Side-chain edits in an antibody Fv modelled against a YbjN domain-containing protein

Target, a YbjN domain-containing protein from Alphaproteobacteria: MTSLQFDMGADPQPPIDTLEHYFSSHNWAFERDGDEEIVTTVKGSWSDYELRALWREEDRVLQFIALTGINAGASRTDAETRANLFETLALVNEQLWIGHFEQWSADGALLFRHAVLLDGPDDAALSMPQAHALVDAAIDECERYYPVFQFVLWGGKGPREALAAAMVETEGEA

Starting Fv: VH: EVQLQQSGAEVVRSGASVKLSCTASGFLGPDDLIHWVKQRPEKGLEWIGWITLSGNKKYVPKFQGKATMTADTSSNTAYLQLSSLTSEDTAVYYCNAMQLVNNTWFDYWGQGTLVTVSA VL: DIVMTQSQKFMSTSVGDRVSITCKASQNIFIFLAWYQQKPGQSPKLMIYSADERHTGVPDRFTGSGSGTDFTLTISNMQSEDLADYFCQQYIPQYFTFGAGTKLELK

Structure prediction before any mutation:
Amino acid sequence: MTSLQFDMGADPQPPIDTLEHYFSSHNWAFERDGDEEIVTTVKGSWSDYELRALWREEDRVLQFIALTGINAGASRTDAETRANLFETLALVNEQLWIGHFEQWSADGALLFRHAVLLDGPDDAALSMPQAHALVDAAIDECERYYPVFQFVLWGGKGPREALAAAMVETEGEA
Amino acid sequence: EVQLQQSGAEVVRSGASVKLSCTASGFLGPDDLIHWVKQRPEKGLEWIGWITLSGNKKYVPKFQGKATMTADTSSNTAYLQLSSLTSEDTAVYYCNAMQLVNNTWFDYWGQGTLVTVSA
Amino acid sequence: DIVMTQSQKFMSTSVGDRVSITCKASQNIFIFLAWYQQKPGQSPKLMIYSADERHTGVPDRFTGSGSGTDFTLTISNMQSEDLADYFCQQYIPQYFTFGAGTKLELK
């Protein structure tokens, strides 16, 4: 009976704590702003991917963002290439199980984004396995589709050609 | 057609700073990239980073802290500032812009600026 | 970082010869490979892009080939004005990396 007398009404742990622990365990340097934001940079095959997590306690939504390092608006992009990029985003996003790629209109940054709702009973928190899955998904999708976007932007390929070219060249990749 | 005009050669003392310029004539949009490239005879070409006239920029990590890129949209000019100069900073510095128009590449290079760092 | 390796720093050649300069990438860069020519005191000049596409004004004797990790620049019927440094460059990431160069010299 004595265990039933303890108050278990502790506040939920912010997911930024879990992400900080995850980044620390990988020896990744990071910058944290309170319970609301954490940023790290991870070296990939194509880019140093900037991973950014944004937490809003009032909504209990975690936004997870991976910047690809591609900035489509930072190159001179004619209307045809822009239309091809947008169709490519649609075709790529059709393939994704979670998250999506998008281009931010303000600076042309091309990025992967996924939102996680932690609003549930019993102070739902982000687990270490969830942090691992989220980070892995973001990096893996950036690694898989970065060449597709470059075929559209710099390779002169249409959307379906870019997908086909990147898939053929990555056959046998582990 | 774009032409890139760079500032003249510099002779500067070790420990000082220098600011190089690259002025575009012809059309460069606010989101077109201007790249900075360092060349030493023994080290070949080294990419420093890129900047847009709108102020977006990215550095190769080894040049963070050494190089500072800025841009002035009104004069179509990109700047490269090099700080805490050492003999390893003696090099020719190029600016470069690329455009892809109708599957044709246009590749523009400035003439290069020689920076010589004296003891 | 993607390392671009040009294994021969110098190559001796004669006018009229066929010359092949090689470049190897440390990982798959698909076709995102450019070749530059540079003469003393001059800026680099783009010769080949997308591994095998000649830049405007480049003579037919310059041919690029390869994909993935192994690339070759071939100069058929070499001319005296072709004596220069030749650099490969990858451009698939936003961070350019260059080979160390291959200098063509007269035999």

The site combined a loop around Trp46, a helical face running from Tyr146 to Trp154, and a polar stretch around Arg76. The light chain initially covered Trp46 and much of the helical face, while the heavy chain reached Trp154 and Arg76. Binder residues carry H: (heavy) or L: (light), target residues are unprefixed, and numbering is sequential along each chain. All structures and binding effects were computed, and none was measured in a laboratory. Each variant was compared with the template, the best design up to that point.

Variant 1 was H:p.Leu33Ile + H:p.Asn56Glu. H:Leu33, in CDR-H1, had grazed Ala74, and H:Asn56, in CDR-H2, had grazed Asn71 and Asp107. The model suggested that the pair hindered recognition, and the template stayed. No reliable pose emerged. Glutamate may have been repelled by Asp107, although neither edit was tested alone.

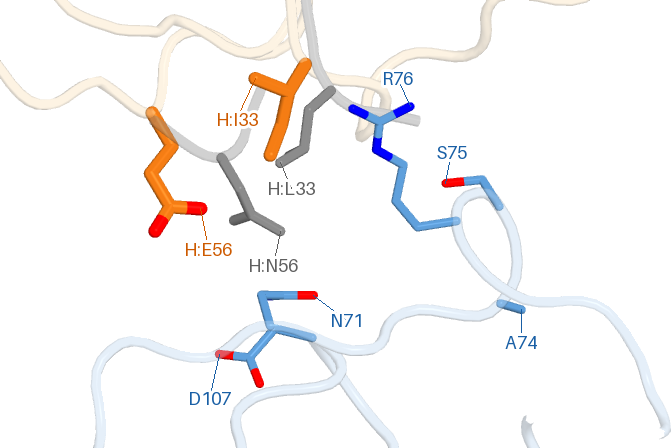
H:p.Asn56Glu + H:p.Leu33Ile near Asn71, Ala74, Arg76 and Asp107, with old side chains gray, new ones orange and target residues blue. In every panel, a dashed line is a polar contact in that particular model; a bond that most other predictions lack is treated as absent in the text.

Variant 2 was H:p.Leu33Ile + L:p.Phe30Leu. Whereas H:Leu33 only skimmed Ala74, L:Phe30 in CDR-L1 had rested against Trp46, Pro147, Phe151, Ala166 and Glu169. Predicted affinity weakened sharply, and the pair was dropped. The complex could not be placed with confidence. Leucine may have been too small to replace a ring among these aromatic and proline surfaces.

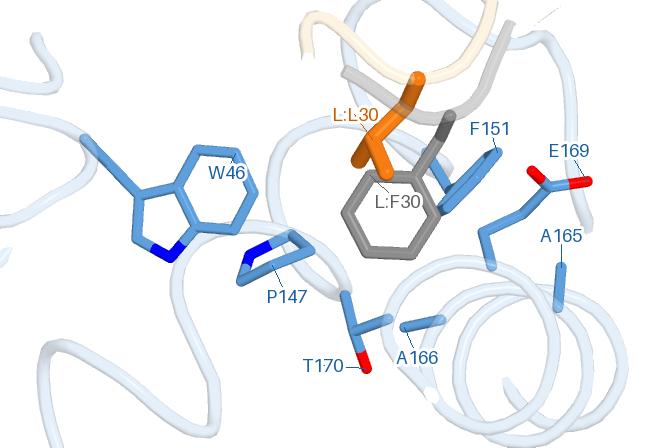
L:p.Phe30Leu beside Trp46, Pro147, Phe151, Ala166 and Glu169.

Variant 3 was H:p.Asp32Asn + L:p.Ser50Thr. H:Asp32 had lain against Arg76, and L:Ser50 in CDR-L2 had brushed Trp154. Per the model, recognition was probably much impaired, so the template stood. With no dependable pose, the cause remained unclear, though threonine's extra methyl group might have crowded the region beside Trp154.

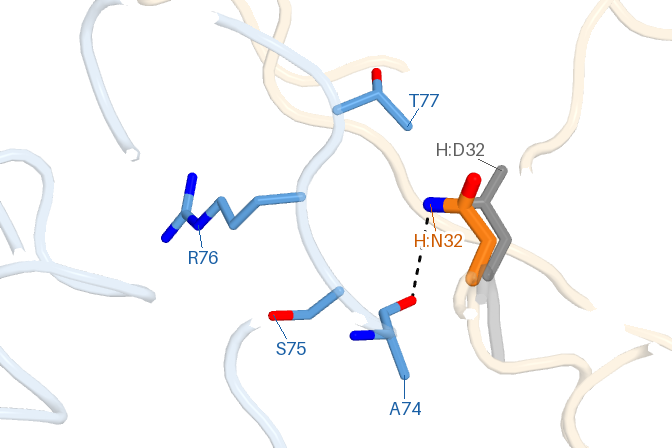
H:p.Asp32Asn near Ala74, Ser75, Arg76 and Thr77.

Variant 4 was H:p.Leu100Phe + L:p.Ile31Met + L:p.Tyr91Asn. H:Leu100 in CDR-H3 had contacted Trp154, L:Ile31 had contacted Phe151, and L:Tyr91 in CDR-L3 had lightly touched Gln150 and Trp154. Computed affinity fell far below the template's, and the edits were discarded. No pose was trustworthy. Losing the tyrosine ring or the compact isoleucine could have loosened the light chain's fit to the helical face.

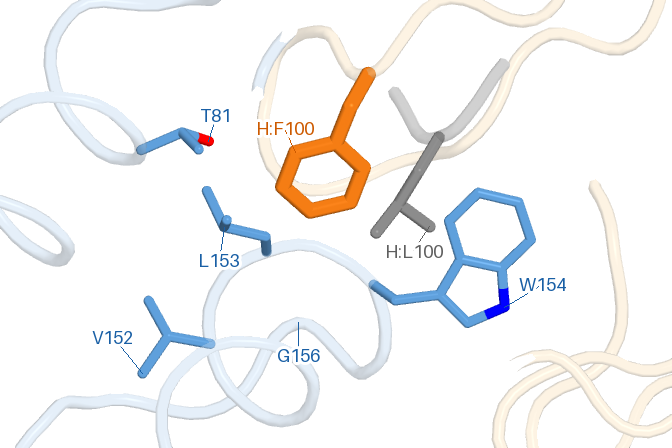
H:p.Leu100Phe near Val152, Leu153, Trp154 and Gly156.

Variant 5 was H:p.Asp32Tyr + H:p.Asn56Val, replacing the aspartate against Arg76 and the asparagine at the edge of Asn71 and Asp107. The model suggested enhanced recognition, and this became the template. H:Tyr32 only skimmed Ser75 and Arg76, and H:Val56 had no lasting contact. Elsewhere, hydrogen bonds formed from the H:Asn102 backbone to Asp78 and from L:Gln94 to the Asp48 backbone, while H:Asp31 left Gly73. The benefit may therefore have been indirect.

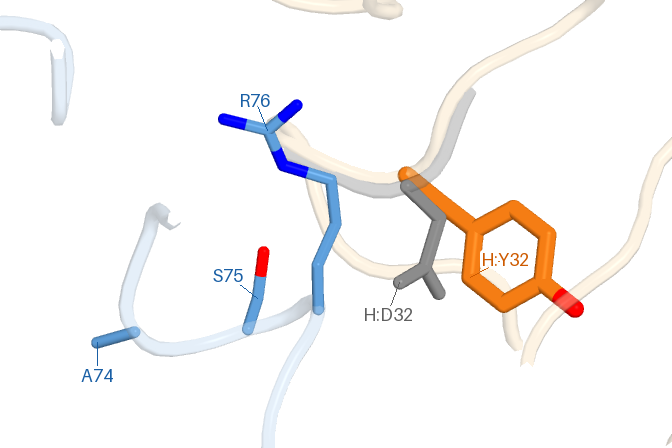
H:p.Asp32Tyr beside Ala74, Ser75 and Arg76.

Variant 6 was L:p.Ile92Trp + L:p.Gln94Ser, both in CDR-L3. L:Ile92 had nestled against Trp46, Pro147 and Gln150, with backbone hydrogen bonds to Tyr146 and Gln150. L:Gln94 had hydrogen-bonded to Trp46, Ser47, Asp48 and Tyr146. Affinity was predicted to weaken greatly, and the template was kept. The pose became uncertain. Tryptophan plausibly overfilled the space, and serine would lack glutamine's reach.

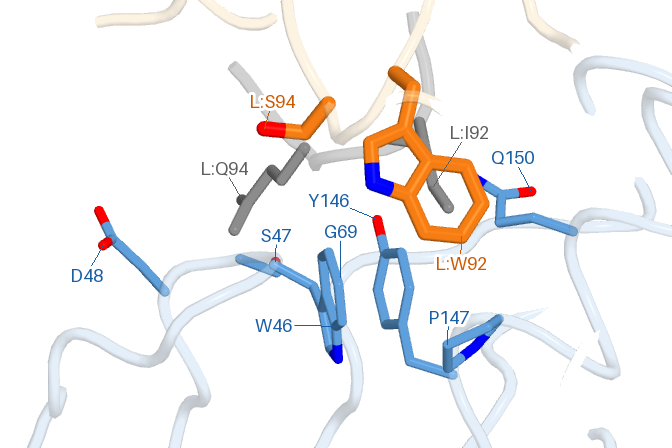
L:p.Ile92Trp + L:p.Gln94Ser among Trp46, Ser47, Asp48, Tyr146, Pro147 and Gln150.

Variant 7 was H:p.Gly29Lys + L:p.Ser50Asp. H:Gly29 had made no persistent contact, and L:Ser50 lay at the margin of Trp154. By the model's estimate, recognition probably suffered badly, and neither edit was kept. No convincing pose was found. Glycine may have been needed for the shape of CDR-H1, or L:50 may have tolerated little beyond serine, as variant 3 also hinted.

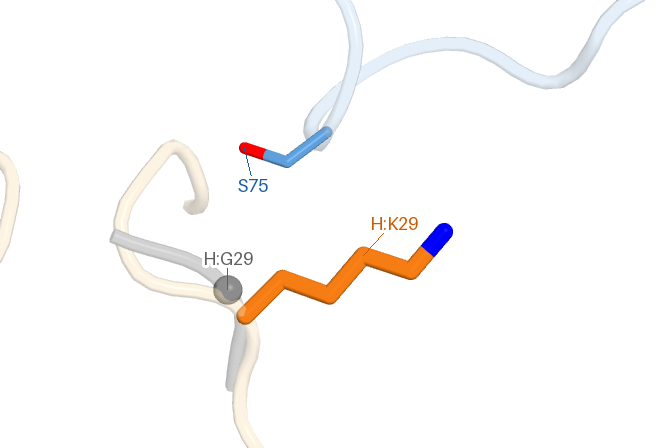
H:p.Gly29Lys near Ser75, with the variant laid onto the template's pose.

Variant 8 was H:p.Tyr32Gln + L:p.Ile92Trp. The tyrosine had brushed Ser75 and Arg76, and the isoleucine had fitted among Trp46, Pro147 and Gln150. Relative to the template, expected affinity dropped steeply, and the variant was set aside. Again the binder had no secure placement. The tryptophan shared with variant 6 pointed to crowding at L:92, without clearing the heavy-chain edit.

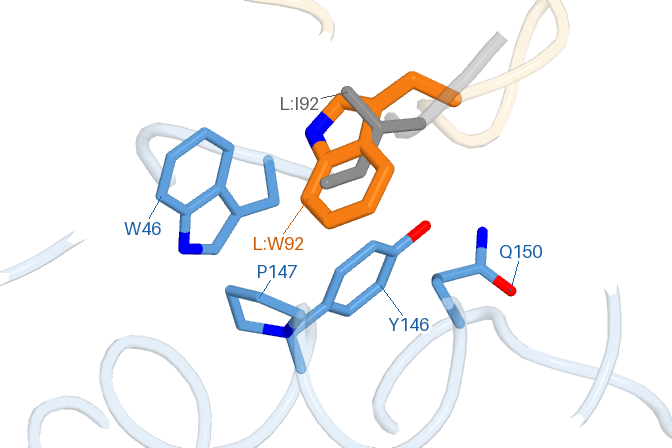
L:p.Ile92Trp among Trp46, Tyr146, Pro147 and Gln150.

Variant 9 was H:p.Leu100Phe + L:p.Phe30Tyr. H:Leu100 had leaned on Trp154, and L:Phe30 on Trp46, Pro147, Phe151 and Ala166. The model indicated better recognition, and both edits entered the template. H:Phe100 extended from Trp154 to Gly155 and Gly156, while L:Tyr30 kept the ring's contacts and also reached Glu169. Broader coverage by both side chains was the likely reason, suggesting that variant 4 had suffered from its light-chain edits.

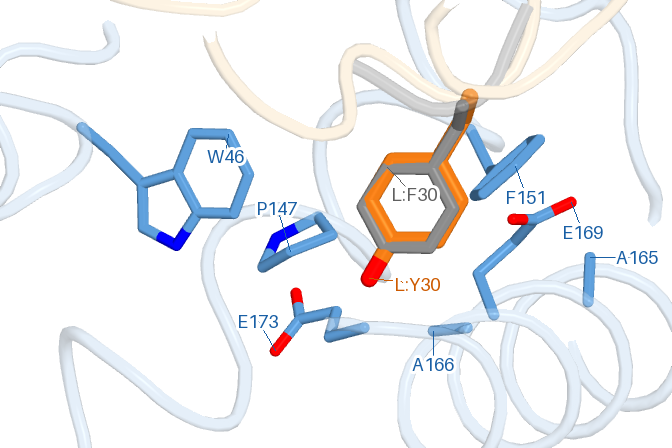
L:p.Phe30Tyr beside Trp46, Pro147, Phe151, Ala166 and Glu169.

Variant 10 was H:p.Asp31Pro + L:p.Gln94His. H:Asp31 had skirted Ala74, Ser75 and Arg76, while L:Gln94 had hydrogen-bonded along Trp46 to Asp48 and to Tyr146. Predicted affinity was much weaker, leaving the template unchanged. No pose could be relied on. Histidine, like serine, may have failed to reproduce glutamine's bonding geometry, and a proline directly after H:Pro30 could have strained CDR-H1.

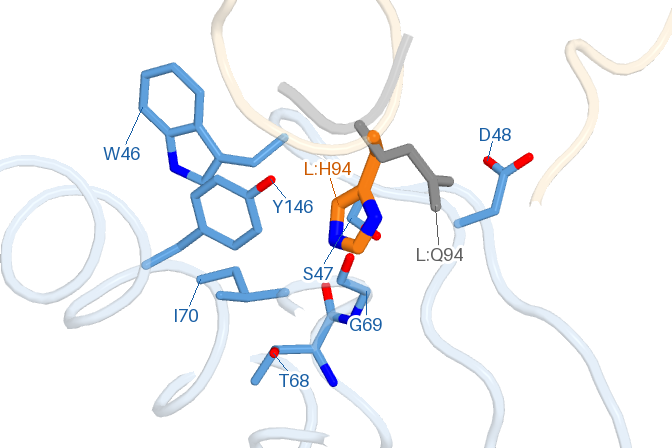
L:p.Gln94His near Trp46, Ser47, Asp48 and Tyr146, with the variant laid onto the template's pose.

Variant 11 was H:p.Gln99Arg + L:p.Pro93Ala. H:Gln99 had hydrogen-bonded to the backbone of Ser75 and Arg76, and L:Pro93 had sat against Trp46. Per the model, recognition was probably greatly enhanced, and the variant became the template. H:Arg99 held no stable contact, L:Ala93 still met Trp46, and L:Gln27 gained packing against Ser45. These contacts did not explain so large a change, though removing proline may have let CDR-L3 settle more comfortably.

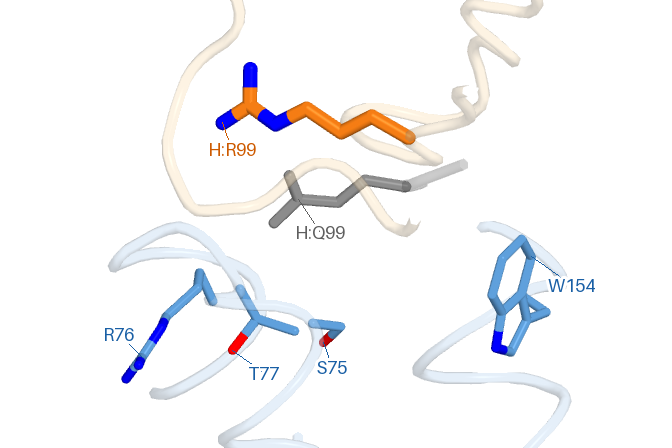
H:p.Gln99Arg near Ser75, Arg76, Thr77 and Trp154.

Variant 12 was H:p.Val101Glu + L:p.Ile92Thr. H:Val101 had rested on Asp78, and L:Ile92 on Trp46, Pro147 and Gln150. Computed affinity fell markedly, and the template was retained. The binder shifted, and neither new residue kept a lasting contact. L:Ile2 also left Trp46, and L:Tyr30 lost a hydrogen bond to the Ala166 backbone. Repulsion from Asp78 and a smaller, more polar side chain at L:92 were both plausible causes.

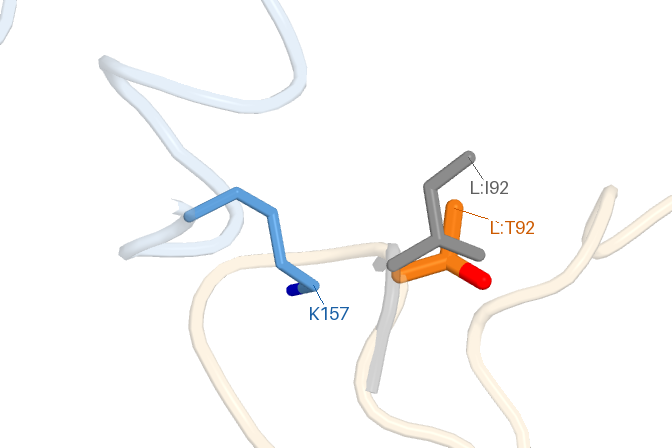
L:p.Ile92Thr near Lys157, with the template laid onto the variant's pose.

Variant 13 was H:p.Val56Ile + H:p.Lys57Thr + L:p.Leu33Val. H:Val56 had by then come to rest on Ala74, whereas the other two residues had no regular target contact. The model suggested essentially unaffected recognition, so the template stayed. H:Ile56 grazed Asn71 and Asp107, and the other new residues remained off the target. One peripheral contact had apparently been traded for others of similar value.

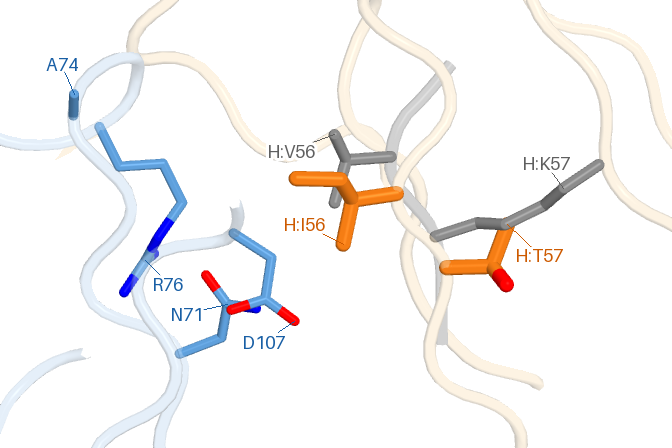
H:p.Val56Ile + H:p.Lys57Thr near Asn71, Ala74, Arg76 and Asp107.

Variant 14 was H:p.Phe100Val + H:p.Asn102Leu + L:p.Ile92Gly. H:Phe100 had covered Leu153 through Gly156, H:Asn102 had brushed Asp78 and Glu80, and L:Ile92 had filled its niche beside Trp46. Modelled affinity weakened substantially, and the edits were rejected. In a shifted pose, H:Val100 retained only Trp154, H:Leu102 met Glu80, and L:Gly92 merely skimmed Trp46, Tyr146 and Gln150. L:Ile2 and L:Gln27 lost their packing on Trp46 and Ser45. Shrinking two hydrophobic anchors probably accounted for much of the loss.

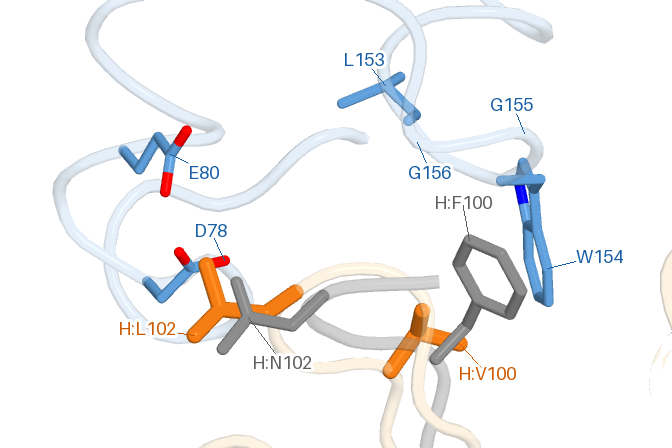
H:p.Phe100Val + H:p.Asn102Leu near Asp78, Glu80 and Leu153 through Gly156.

Variant 15 was H:p.Leu33Asp + H:p.Val56Ile + L:p.His55Tyr. In this template H:Leu33 had touched Trp154, H:Val56 had touched Ala74, and L:His55 had no sustained contact. According to the model, recognition probably improved, and all three edits were kept. H:Asp33 formed a salt bridge with Arg76, H:Ile56 settled against Asp107, and the H:Asn102 backbone regained its hydrogen bond to Asp78. L:Tyr55 stayed clear of the target. The salt bridge, which the earlier isoleucine at H:33 could not have made, was the likeliest contributor, though it was not isolated.

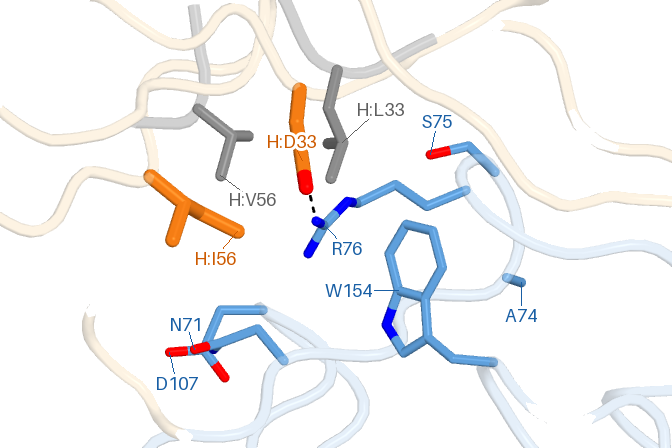
H:p.Val56Ile + H:p.Leu33Asp near Asn71, Ala74, Arg76, Asp107 and Trp154.

Variant 15 was the best design overall, with a confidently modelled interface and predicted binding far better than the start. It carried H:p.Asp32Tyr + H:p.Leu33Asp + H:p.Asn56Ile + H:p.Gln99Arg + H:p.Leu100Phe + L:p.Phe30Tyr + L:p.His55Tyr + L:p.Pro93Ala.

Final Fv: VH: EVQLQQSGAEVVRSGASVKLSCTASGFLGPDYDIHWVKQRPEKGLEWIGWITLSGIKKYVPKFQGKATMTADTSSNTAYLQLSSLTSEDTAVYYCNAMRFVNNTWFDYWGQGTLVTVSA VL: DIVMTQSQKFMSTSVGDRVSITCKASQNIYIFLAWYQQKPGQSPKLMIYSADERYTGVPDRFTGSGSGTDFTLTISNMQSEDLADYFCQQYIAQYFTFGAGTKLELK

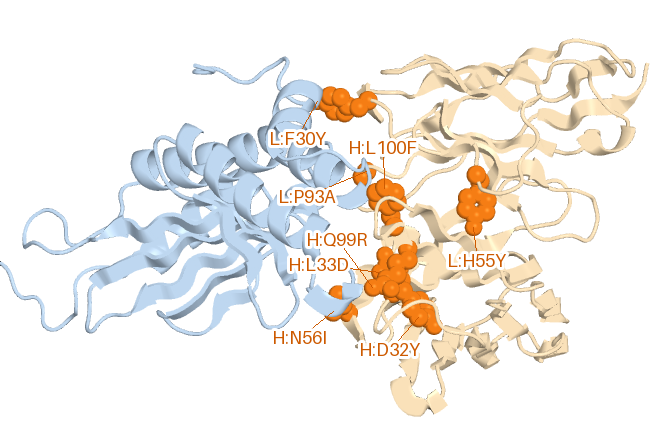
The final complex, with the target pale blue, the binder pale orange and side chains differing from the start as orange spheres.

For this target, the predictions favored a well-fitted hydrophobic core with polar partners around it. The Trp46, Pro147 and Phe151 surface was best served by an aromatic ring at L:30, tyrosine in the best design, and by isoleucine at L:92. Trp154 and the adjoining glycines suited phenylalanine at H:100, with H:Met98, H:Trp105, L:Phe32 and L:Tyr91 also against the tryptophan. The Trp46 to Asp48 segment favored glutamine at L:94, Arg76 an aspartate at H:33, and the rim a valine or isoleucine at H:56. H:Tyr32 and the pair H:Arg99 and L:Ala93 accompanied gains that their own contacts did not explain.

The predictions disfavored larger or smaller residues at L:92, losing the ring at L:30 or H:100, replacing L:Gln94 or L:Ser50, and placing glutamate near Asp78 or Asp107. Because every variant combined edits, each of these preferences remained an inference.